Biochemist: The target is an SCP domain-containing protein from Mycobacteriaceae: MTRKIFGSPPTCVAAAMLCVATLAVGSPAQASGDEGDAVLDLINATRAANGCGPLALNPQLTAAAARHALDVLHNGAEGHVGTDGSSISQRVRDAGYATNGSVGEVVFWGTGAARNPAAAVQWWMNSPGHRAIITDCGFTEAGFSAVSNGRKMSAAGDFGKR

The starting binder is a nanobody, numbered sequentially rather than by an antibody scheme: QVQLVESGGGLVQAGDSLTLSCAASGRTSSIALMGWFRQHPGKEREFVASILSLNGRTYYADSVKGRFTISRDDVKNMVYLQMNSLKPEDTAVYYCAAYALVPVGGVPVLTNYWGQGTQVTVSS

Co-folded model of the target and the binder:
């Protein structure tokens, strides 16, 4: 679940702006430029400080997060509904993550100095809805993606339990 | 509270190396991440490199990857930026940053702290 930002915002406010610098990062996977593992590491440090166990990296949740982070970056998605109409649960199922439990999602984008993983985690923890997801000690797995096009960075994280 | 003090800046020639240091003091056990940002004249601060306290994992901006190395000394609460093969476009004020988990209303949240900055000038 996502809430509207507040706190120390980046140089640009969140706006639904489709910015296509089609330098087509056709590279999948990873990595080159995807900082989702930095986000997961900071989330786990934050969870530990809040009394929760660490989230295990899950590749299916990572793929779902990457799909949505890219949708935010390139197509102007702003919340938890993809530009193709997809819900959090649908993206997680489409990625192959089998669960009969709840899933959670956090979403961020920023410009300027906010184009970094720490800014995303900082912003989420100052948002009560995002904070509730991150500090839900019942979640056991997650996947994150943080992708940039040189002006804007988007980050998404999907959380699960099994 | 975390205090950060940078050192090691200066004037060097293109192709030279330089090491920046950052000393952290205060509530250093709450630091989740330390790193370096830089600010070119007339521009916004940009990310350079970071290192996580939990596992020592490092991250670099594309413009410095392969040339710069971030490292830490946990005993001394120091973070270093080794800058090799310096170019004139590396000229900037370099800032140490720390992101610490600080309670706000009883909930630890990530809060950032900055040093005063150290000038690096790379001449042609």
């Amino acid at each position: 679940m996502t809430r509207k930002i507040f706190g120390s915002p980046p140089t640009c406010v969140a706006a639904a702006m489709l910015c296509v610098a089609t330098l087509a990062v056709g590279s999948p996977a990873q990595a080159s430029g995807d900082e989702g593992d930095a986000v997961l590491d900071l989330i786990n440090a934050t969870r530990a400080a809040n009394g929760c166990g660490p989230l295990a990296l899950n590749p299916q949740l990572t793929a779902a997060a990457a799909r949505h982070a890219l949708d935010v970056l390139h197509n102007g998605a702003e919340g938890h509904v993809g530009t193709d109409g997809s819900s959090i649960s649908q993206r997680v199922r489409d990625a192959g993550y089998a669960t009969n439990g709840s899933v959670g999602e956090v979403v961020f984008w920023g410009t300027g100095a906010a184009r970094n993983p720490a800014a995303a985690v900082q912003w989420w923890m100052n948002s009560p809805g995002h904070r509730a997801i991150i500090t839900d000690c019942g979640f056991t797995e997650a996947g994150f993606s943080a992708v940039s096009n040189g002006r804007k960075m988007s980050a998404a994280g999907d959380f699960g339990k099994r | 509270q975390v205090q950060l003090v940078e050192s090691g800046g200066g004037l060097v020639q293109a192709g030279d190396s330089l090491t920046l240091s950052c000393a952290a003091s205060g509530r250093t056990s709450s630091i989740a991440l330390m790193g370096w940002f830089r600010q070119h004249p007339g521009k916004e601060r940009e990310f350079v490199a970071s290192i996580l306290s939990l596992n020592g994992r490092t991250y670099y901006a594309d413009s410095v990857k392969g040339r710069f190395t971030i490292s830490r000394d946990d005993v001394k609460n120091m973070v270093y930026l080794q800058m090799n093969s310096l170019k004139p476009e590396d000229t900037a004020v370099y800032y140490c940053a720390a992101y610490a988990l600080v309670p706000v209303g009883g909930v630890p949240v990530l809060t950032n702290y900055w040093g005063q900055g150290t000038q690096v000038t790379v001449s042609s």

Where does it sit?

Structural biologist: Mainly on two helical stretches of the target. The nanobody's CDR2 meets the target's Asp37 to Leu42, and CDR1 also touches Leu42. CDR3 spans the target's Ala45 to Asn50 and Ala118 to Arg131. All structures and binding outcomes here come from computation, not measurement.

Biochemist: For the first round, how does p.Leu110Ile in CDR3 change predicted affinity?

Structural biologist: Predicted affinity falls sharply. Leu110 rests against the target's Val121 and Gln122, with a backbone hydrogen bond to Gln122. The isoleucine variant cannot be placed reliably. Branching closer to the backbone may spoil the fit. We keep the starting design as the baseline, which changes only when a variant beats it.

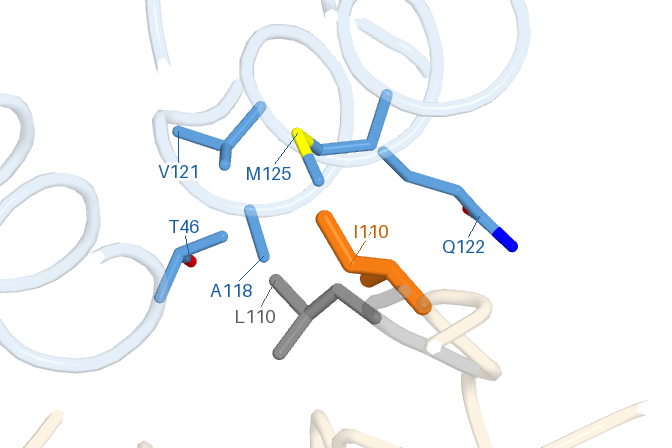
Mutation p.Leu110Ile near target Val121 and Gln122, with the old side chain gray, the new one orange and target residues blue. Throughout, dashed lines are the polar contacts of just the one model drawn; a bond that most other predictions lack is treated as absent in the text.

Biochemist: Suppose I order p.Leu33Ile, in CDR1. Does it bind better or worse than the baseline?

Structural biologist: Worse, by prediction. Leu33 makes a hydrophobic contact with the target's Leu42. Isoleucine is just as greasy, so shape may be the issue, but no dependable pose emerges to show it.

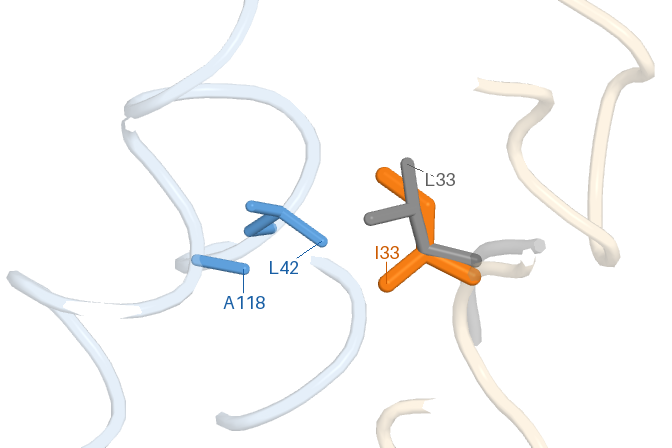
Mutation p.Leu33Ile with target Leu42 and Ala118.

Biochemist: Is p.Leu101Thr likely to make the binder stickier?

Structural biologist: No, it is predicted to be less sticky. Leu101 in CDR3 covers the target's Ala45, Thr46 and Ala49. The variant's placement is uncertain, but threonine is plausibly too short and polar to cover that patch.

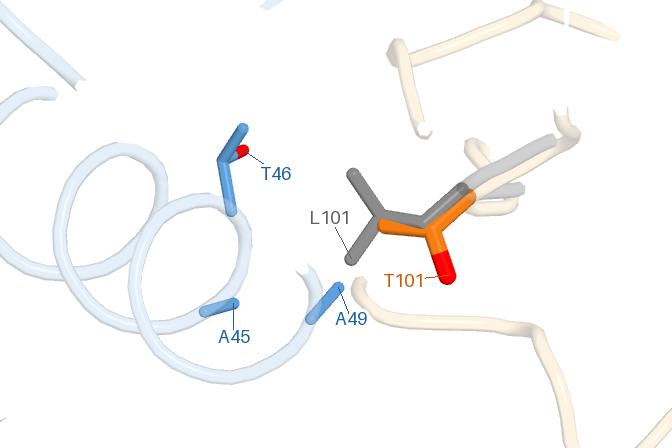
Mutation p.Leu101Thr with target Ala45, Thr46 and Ala49.

Biochemist: Tell me whether p.Val104Arg leaves binding better or worse.

Structural biologist: Neither; predicted binding looks about equal. Val104 in CDR3 has no persistent contact, while arginine reaches the target's Asn126 with a hydrogen bond. That bond may only repay the cost of displacing water and restraining a long side chain. Valine stays.

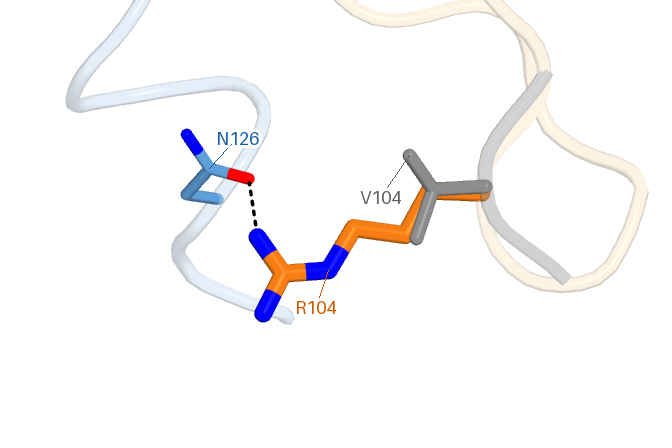
Mutation p.Val104Arg with target Asn126.

Biochemist: If p.Tyr99Met + p.Thr111Asn were the only difference, would binding remain the same?

Structural biologist: No, it is expected to decrease greatly. In CDR3, Tyr99 lies against the target's Ala118, and Thr111 grazes its Gln122. The double variant has no trustworthy pose. Losing the rigid ring could matter, but I cannot separate the mutations.

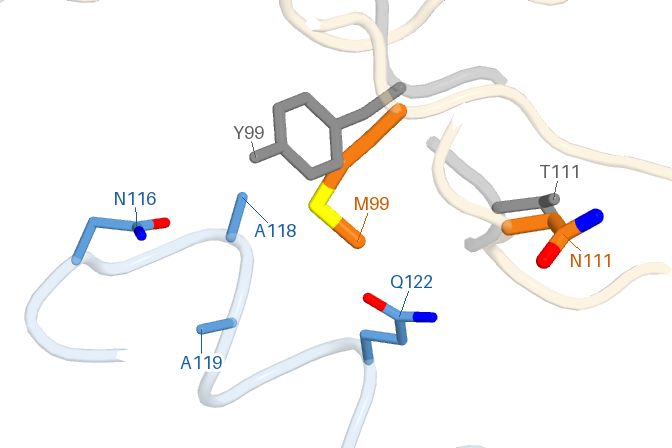
Mutations p.Tyr99Met + p.Thr111Asn near target Ala118 and Gln122.

Biochemist: Does p.Leu101Tyr improve recognition of the target?

Structural biologist: Yes, predicted recognition improves. Leucine offers only nonpolar contact. Tyrosine still covers the target's Thr46 and Ala49, and adds hydrogen bonds to Thr46's side chain and backbone, which may explain the gain. Elsewhere, the binder's Leu54 and Leu110 pick up the target's Ala45 and Leu42, respectively, and framework Arg45 forms a backbone hydrogen bond with the target's Ala113. This becomes the baseline.

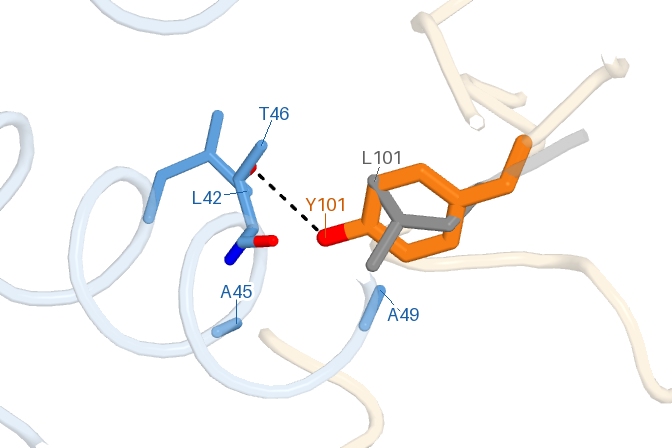
Mutation p.Leu101Tyr with target Ala45, Thr46 and Ala49.

Biochemist: Describe the change in predicted affinity from p.Pro108Thr.

Structural biologist: Predicted affinity rises substantially, so we carry it forward. Pro108 in CDR3 touches the target's Ala49 and Asn50. Threonine keeps the Ala49 contact and the backbone hydrogen bond to Asn50, but no longer nestles against Asn50. The binder's Tyr59 gains the target's Glu35 and loses its bond to Asp41, while binder Leu54 leaves Ala45. These contacts don't explain so large a gain; perhaps removing proline lets the loop settle better.

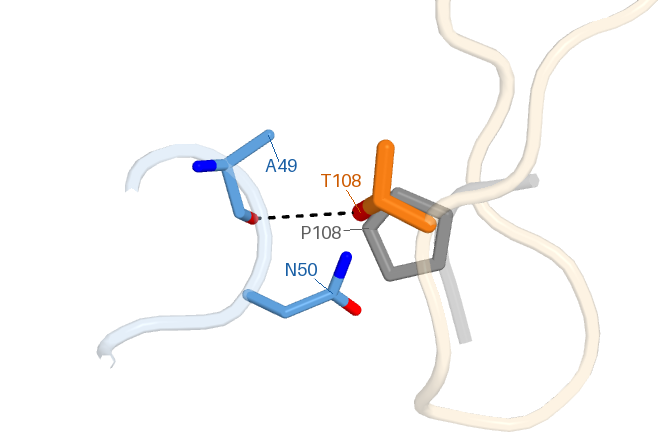
Mutation p.Pro108Thr with target Ala49 and Asn50.

Biochemist: If I order p.Asn112Ile, should I expect better or worse binding?

Structural biologist: Better, the prediction says, and it joins the baseline. Asn112 in CDR3 hydrogen-bonds to the target's Gln122, which isoleucine only brushes. Meanwhile, framework Phe47 gains a backbone hydrogen bond with the target's Gly112. I infer that the asparagine's bond is dispensable and the binder seats differently without it.

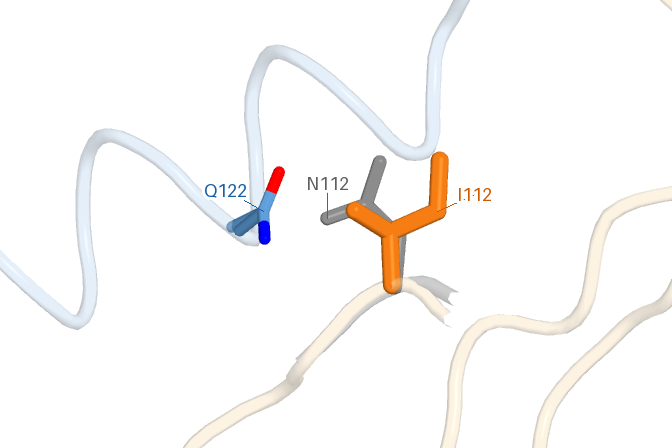
Mutation p.Asn112Ile with target Gln122.

Biochemist: Is p.Ala32Gly likely to make it stickier?

Structural biologist: No, modelled binding weakens. Ala32 in CDR1 just skims the target's Leu42, and glycine makes no lasting contact. Framework Glu46 and Phe47 also lose their hold on the target's Gly112. A more flexible CDR1 might unsettle the wider interface.

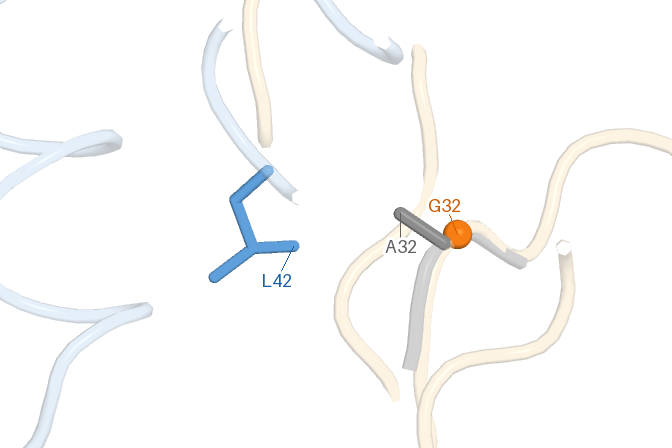
Mutation p.Ala32Gly with target Leu42.

Biochemist: Does the reversion p.Tyr101Leu leave binding better or worse?

Structural biologist: Neither, as predicted. Leucine touches the target's Ala45 and Thr46 but gives up Ala49 and the hydrogen bonds. The binder's Leu33 takes over the target's Leu42 from Leu110, and binder Tyr99 gains Ala119, which may compensate. Tyrosine stays, though its advantage apparently depends on the surrounding sequence.

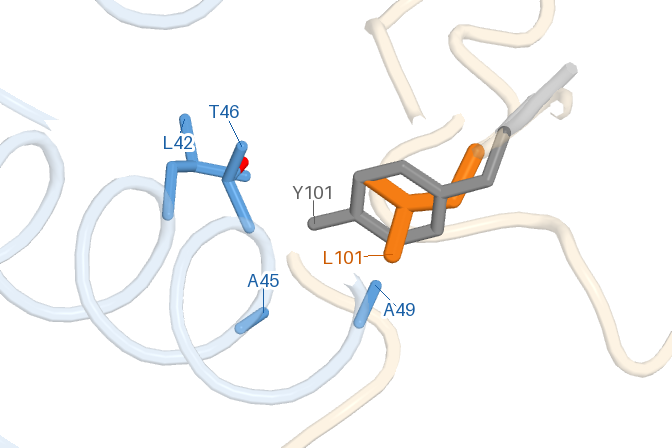
Mutation p.Tyr101Leu with target Ala45, Thr46 and Ala49.

Biochemist: With p.Ser53Val as the only difference, would binding remain the same?

Structural biologist: Yes, it is computed to stay about the same. Neither side chain at this CDR2 position engages the target consistently, so the added hydrophobic surface seems to have nothing to meet. Serine stays.

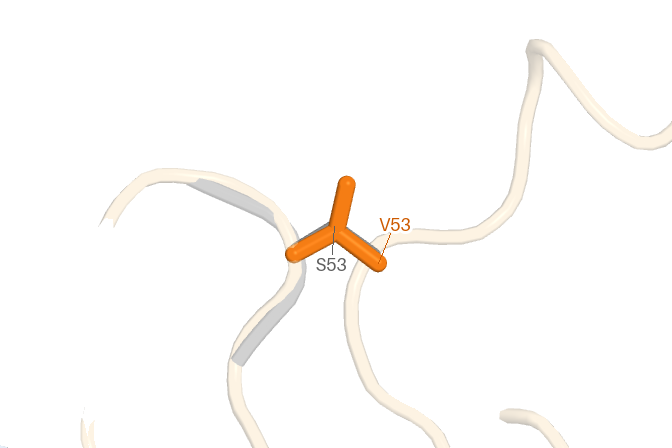
Mutation p.Ser53Val, with the old binder laid onto the new pose and no target residue close enough to draw.

Biochemist: Does p.Tyr99Phe confer improved recognition?

Structural biologist: No, predicted recognition worsens. Both rings lie against the target's Ala118 and Gln122. However, the binder's Tyr101 loses the target's Ala45, and binder Leu110 loses Leu42. The hydroxyl may help position CDR3, although it shows no hydrogen bond to the target.

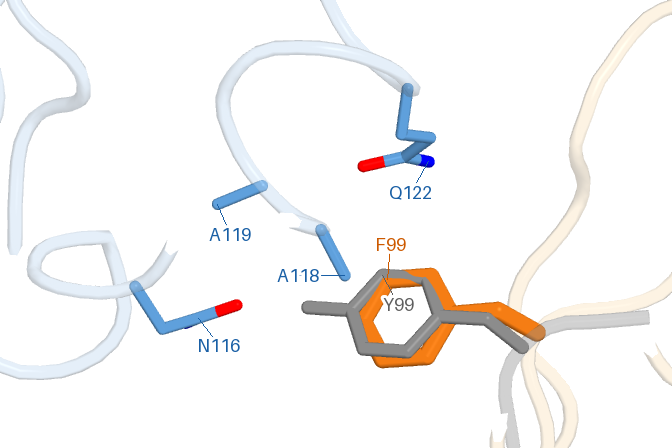
Mutation p.Tyr99Phe with target Ala118 and Gln122.

Biochemist: What happens to predicted affinity with p.Leu52Ser?

Structural biologist: Predicted affinity holds steady. Leu52 in CDR2 leans on the target's Asp41 and Leu42, while serine keeps neither contact. The binder's Leu54 regains the target's Ala45, and binder Leu110 loses Leu42. Bulk at 52 looks dispensable, but the baseline is unchanged.

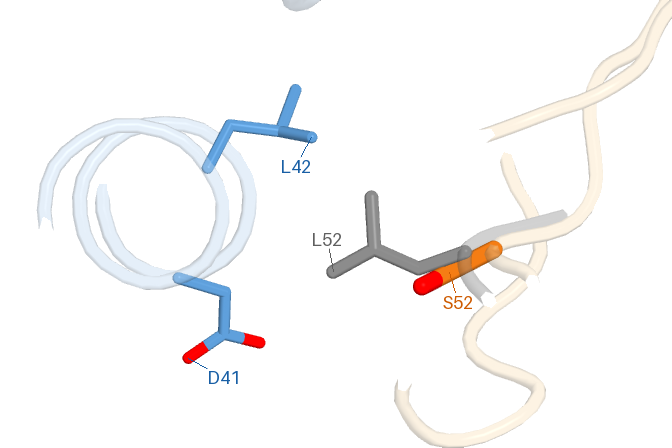
Mutation p.Leu52Ser with target Asp41 and Leu42.

Biochemist: I'm considering ordering p.Tyr101Asn + p.Val107Tyr. Better or worse than the baseline?

Structural biologist: Much worse, by prediction. Asn101 keeps only the target's Ala49, losing Ala45 and Thr46, hydrogen bonds included. At 107 in CDR3, tyrosine meets the target's Arg131 as valine does. The binder's Leu33 shifts from the target's Ala118 to Leu42, binder Tyr59 regains Ala38 and Asp41, and framework contacts with the target's Gly112 and Ala113 are lost. Poor coverage at 101 would fit the threonine result, but either mutation could be responsible.

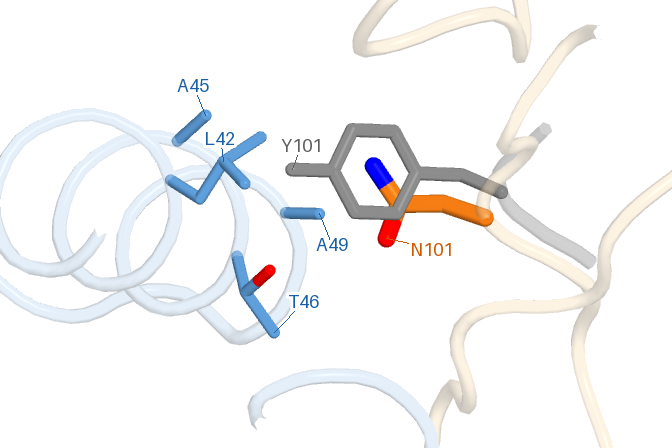
Mutation p.Tyr101Asn with target Ala45, Thr46 and Ala49.

Biochemist: Is p.Leu33Val + p.Leu52Ala likely to be stickier?

Structural biologist: Yes, it is predicted to be stickier, and it becomes the baseline. Leu33 by now touches only the target's Ala118, whereas valine reaches Leu42 as well. Ala52 gives up the target's Asp41 and Leu42. The binder's Phe47 gains the target's Ala113, and binder Tyr99 gains Ala119. Trimming both leucines may allow closer seating, but neither mutation can take the credit alone.

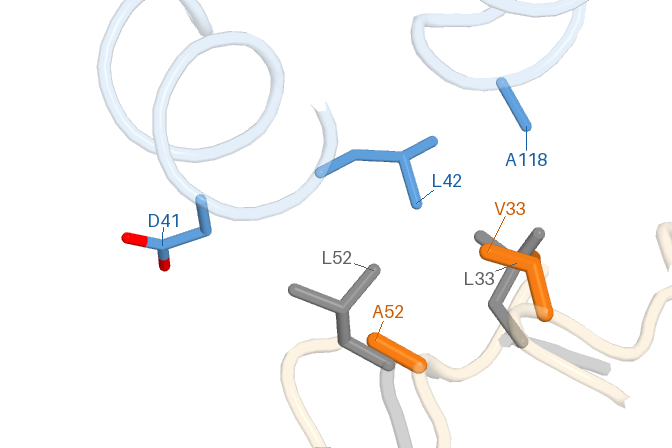
Mutations p.Leu33Val + p.Leu52Ala with target Asp41, Leu42 and Ala118.

Biochemist: Tell me whether p.Tyr101Arg + p.Val109Tyr binds better or worse.

Structural biologist: Far worse, according to the prediction. Arg101 only grazes the target's Ala45 and Ala49, with tyrosine's Thr46 bonds gone. At 109 in CDR3, tyrosine keeps valine's contact with the target's Met125 and adds Arg131. A charged side chain may suit the alanine-rich patch poorly, though crowding at 109 could also contribute.

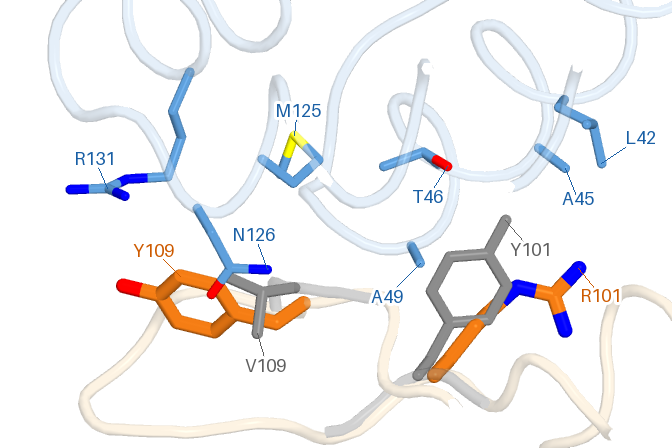
Mutations p.Tyr101Arg + p.Val109Tyr with target Ala45, Thr46, Ala49, Met125 and Arg131.

Biochemist: If p.Ala100Val + p.Tyr101Leu were the only difference, would binding remain the same?

Structural biologist: Yes, it is expected to be about the same. Position 100 in CDR3 makes no regular target contact either way. Leu101 covers the target's Thr46 and Ala49 without hydrogen bonds, and the binder's Ile112 settles against the target's Gln122. Again, nonpolar coverage at 101 seems sufficient. Neither mutation is kept.

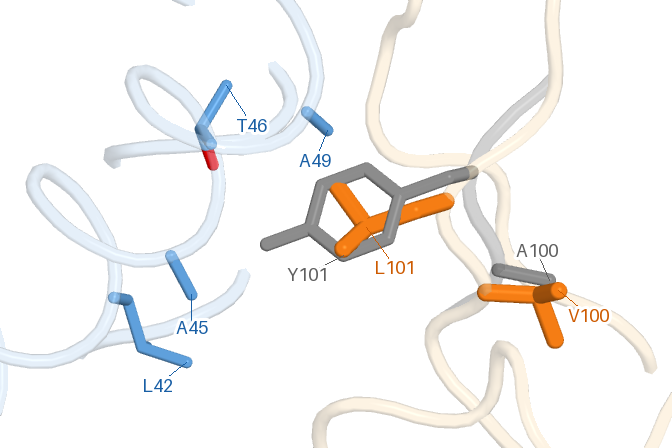
Mutations p.Ala100Val + p.Tyr101Leu with target Ala45, Thr46 and Ala49.

Biochemist: Which design comes out best overall?

Structural biologist: The one carrying p.Leu33Val + p.Leu52Ala + p.Leu101Tyr + p.Pro108Thr + p.Asn112Ile. It is predicted to bind far better than the start, with a confidently modelled interface. Its sequence is: QVQLVESGGGLVQAGDSLTLSCAASGRTSSIAVMGWFRQHPGKEREFVASIASLNGRTYYADSVKGRFTISRDDVKNMVYLQMNSLKPEDTAVYYCAAYAYVPVGGVTVLTIYWGQGTQVTVSS

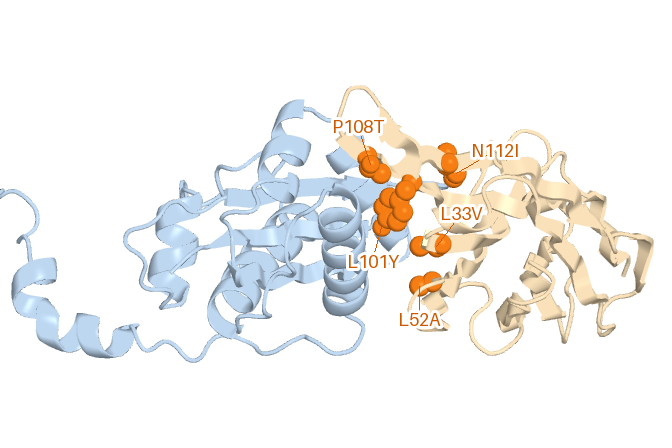
The whole final complex, with the target pale blue, the binder pale orange and side chains that differ from the start as orange spheres.

Biochemist: So what does this target want from a binder?

Structural biologist: The predictions favor a CDR3 that covers both helical stretches closely. That means tyrosine at binder position 99, against the target's Ala118, Ala119 and Gln122, and leucine at 110, against its Leu42, Val121 and Gln122. Position 101 suits a sizeable hydrophobic side chain over the target's Thr46 and Ala49: tyrosine, or leucine in the later designs. Threonine is favored over proline at 108, and isoleucine over asparagine at 112. Valines at 107 and 109 meet the target's Arg131 and Met125.

Outside CDR3, the predictions favor Val33 paired with Ala52, and keeping Ala32. The binder's Asn55 hydrogen-bonds to the target's Asp41, and Arg57 forms a salt bridge with it. Framework Phe37, Arg45, Glu46 and Phe47 hold the target's Gly112 and Ala113 loop. Those polar and framework residues are never mutated, so their importance is inferred.

The predictions argue against isoleucine at 110 or, in the starting design, at 33, and against glycine at 32, phenylalanine at 99 and threonine at 101. Methionine at 99, asparagine or arginine at 101, asparagine at 111 and tyrosine at 107 or 109 are suspect, but appear only in pairs. Overall, predicted binding seems to depend more on how the whole surface fits than on any added hydrogen bond.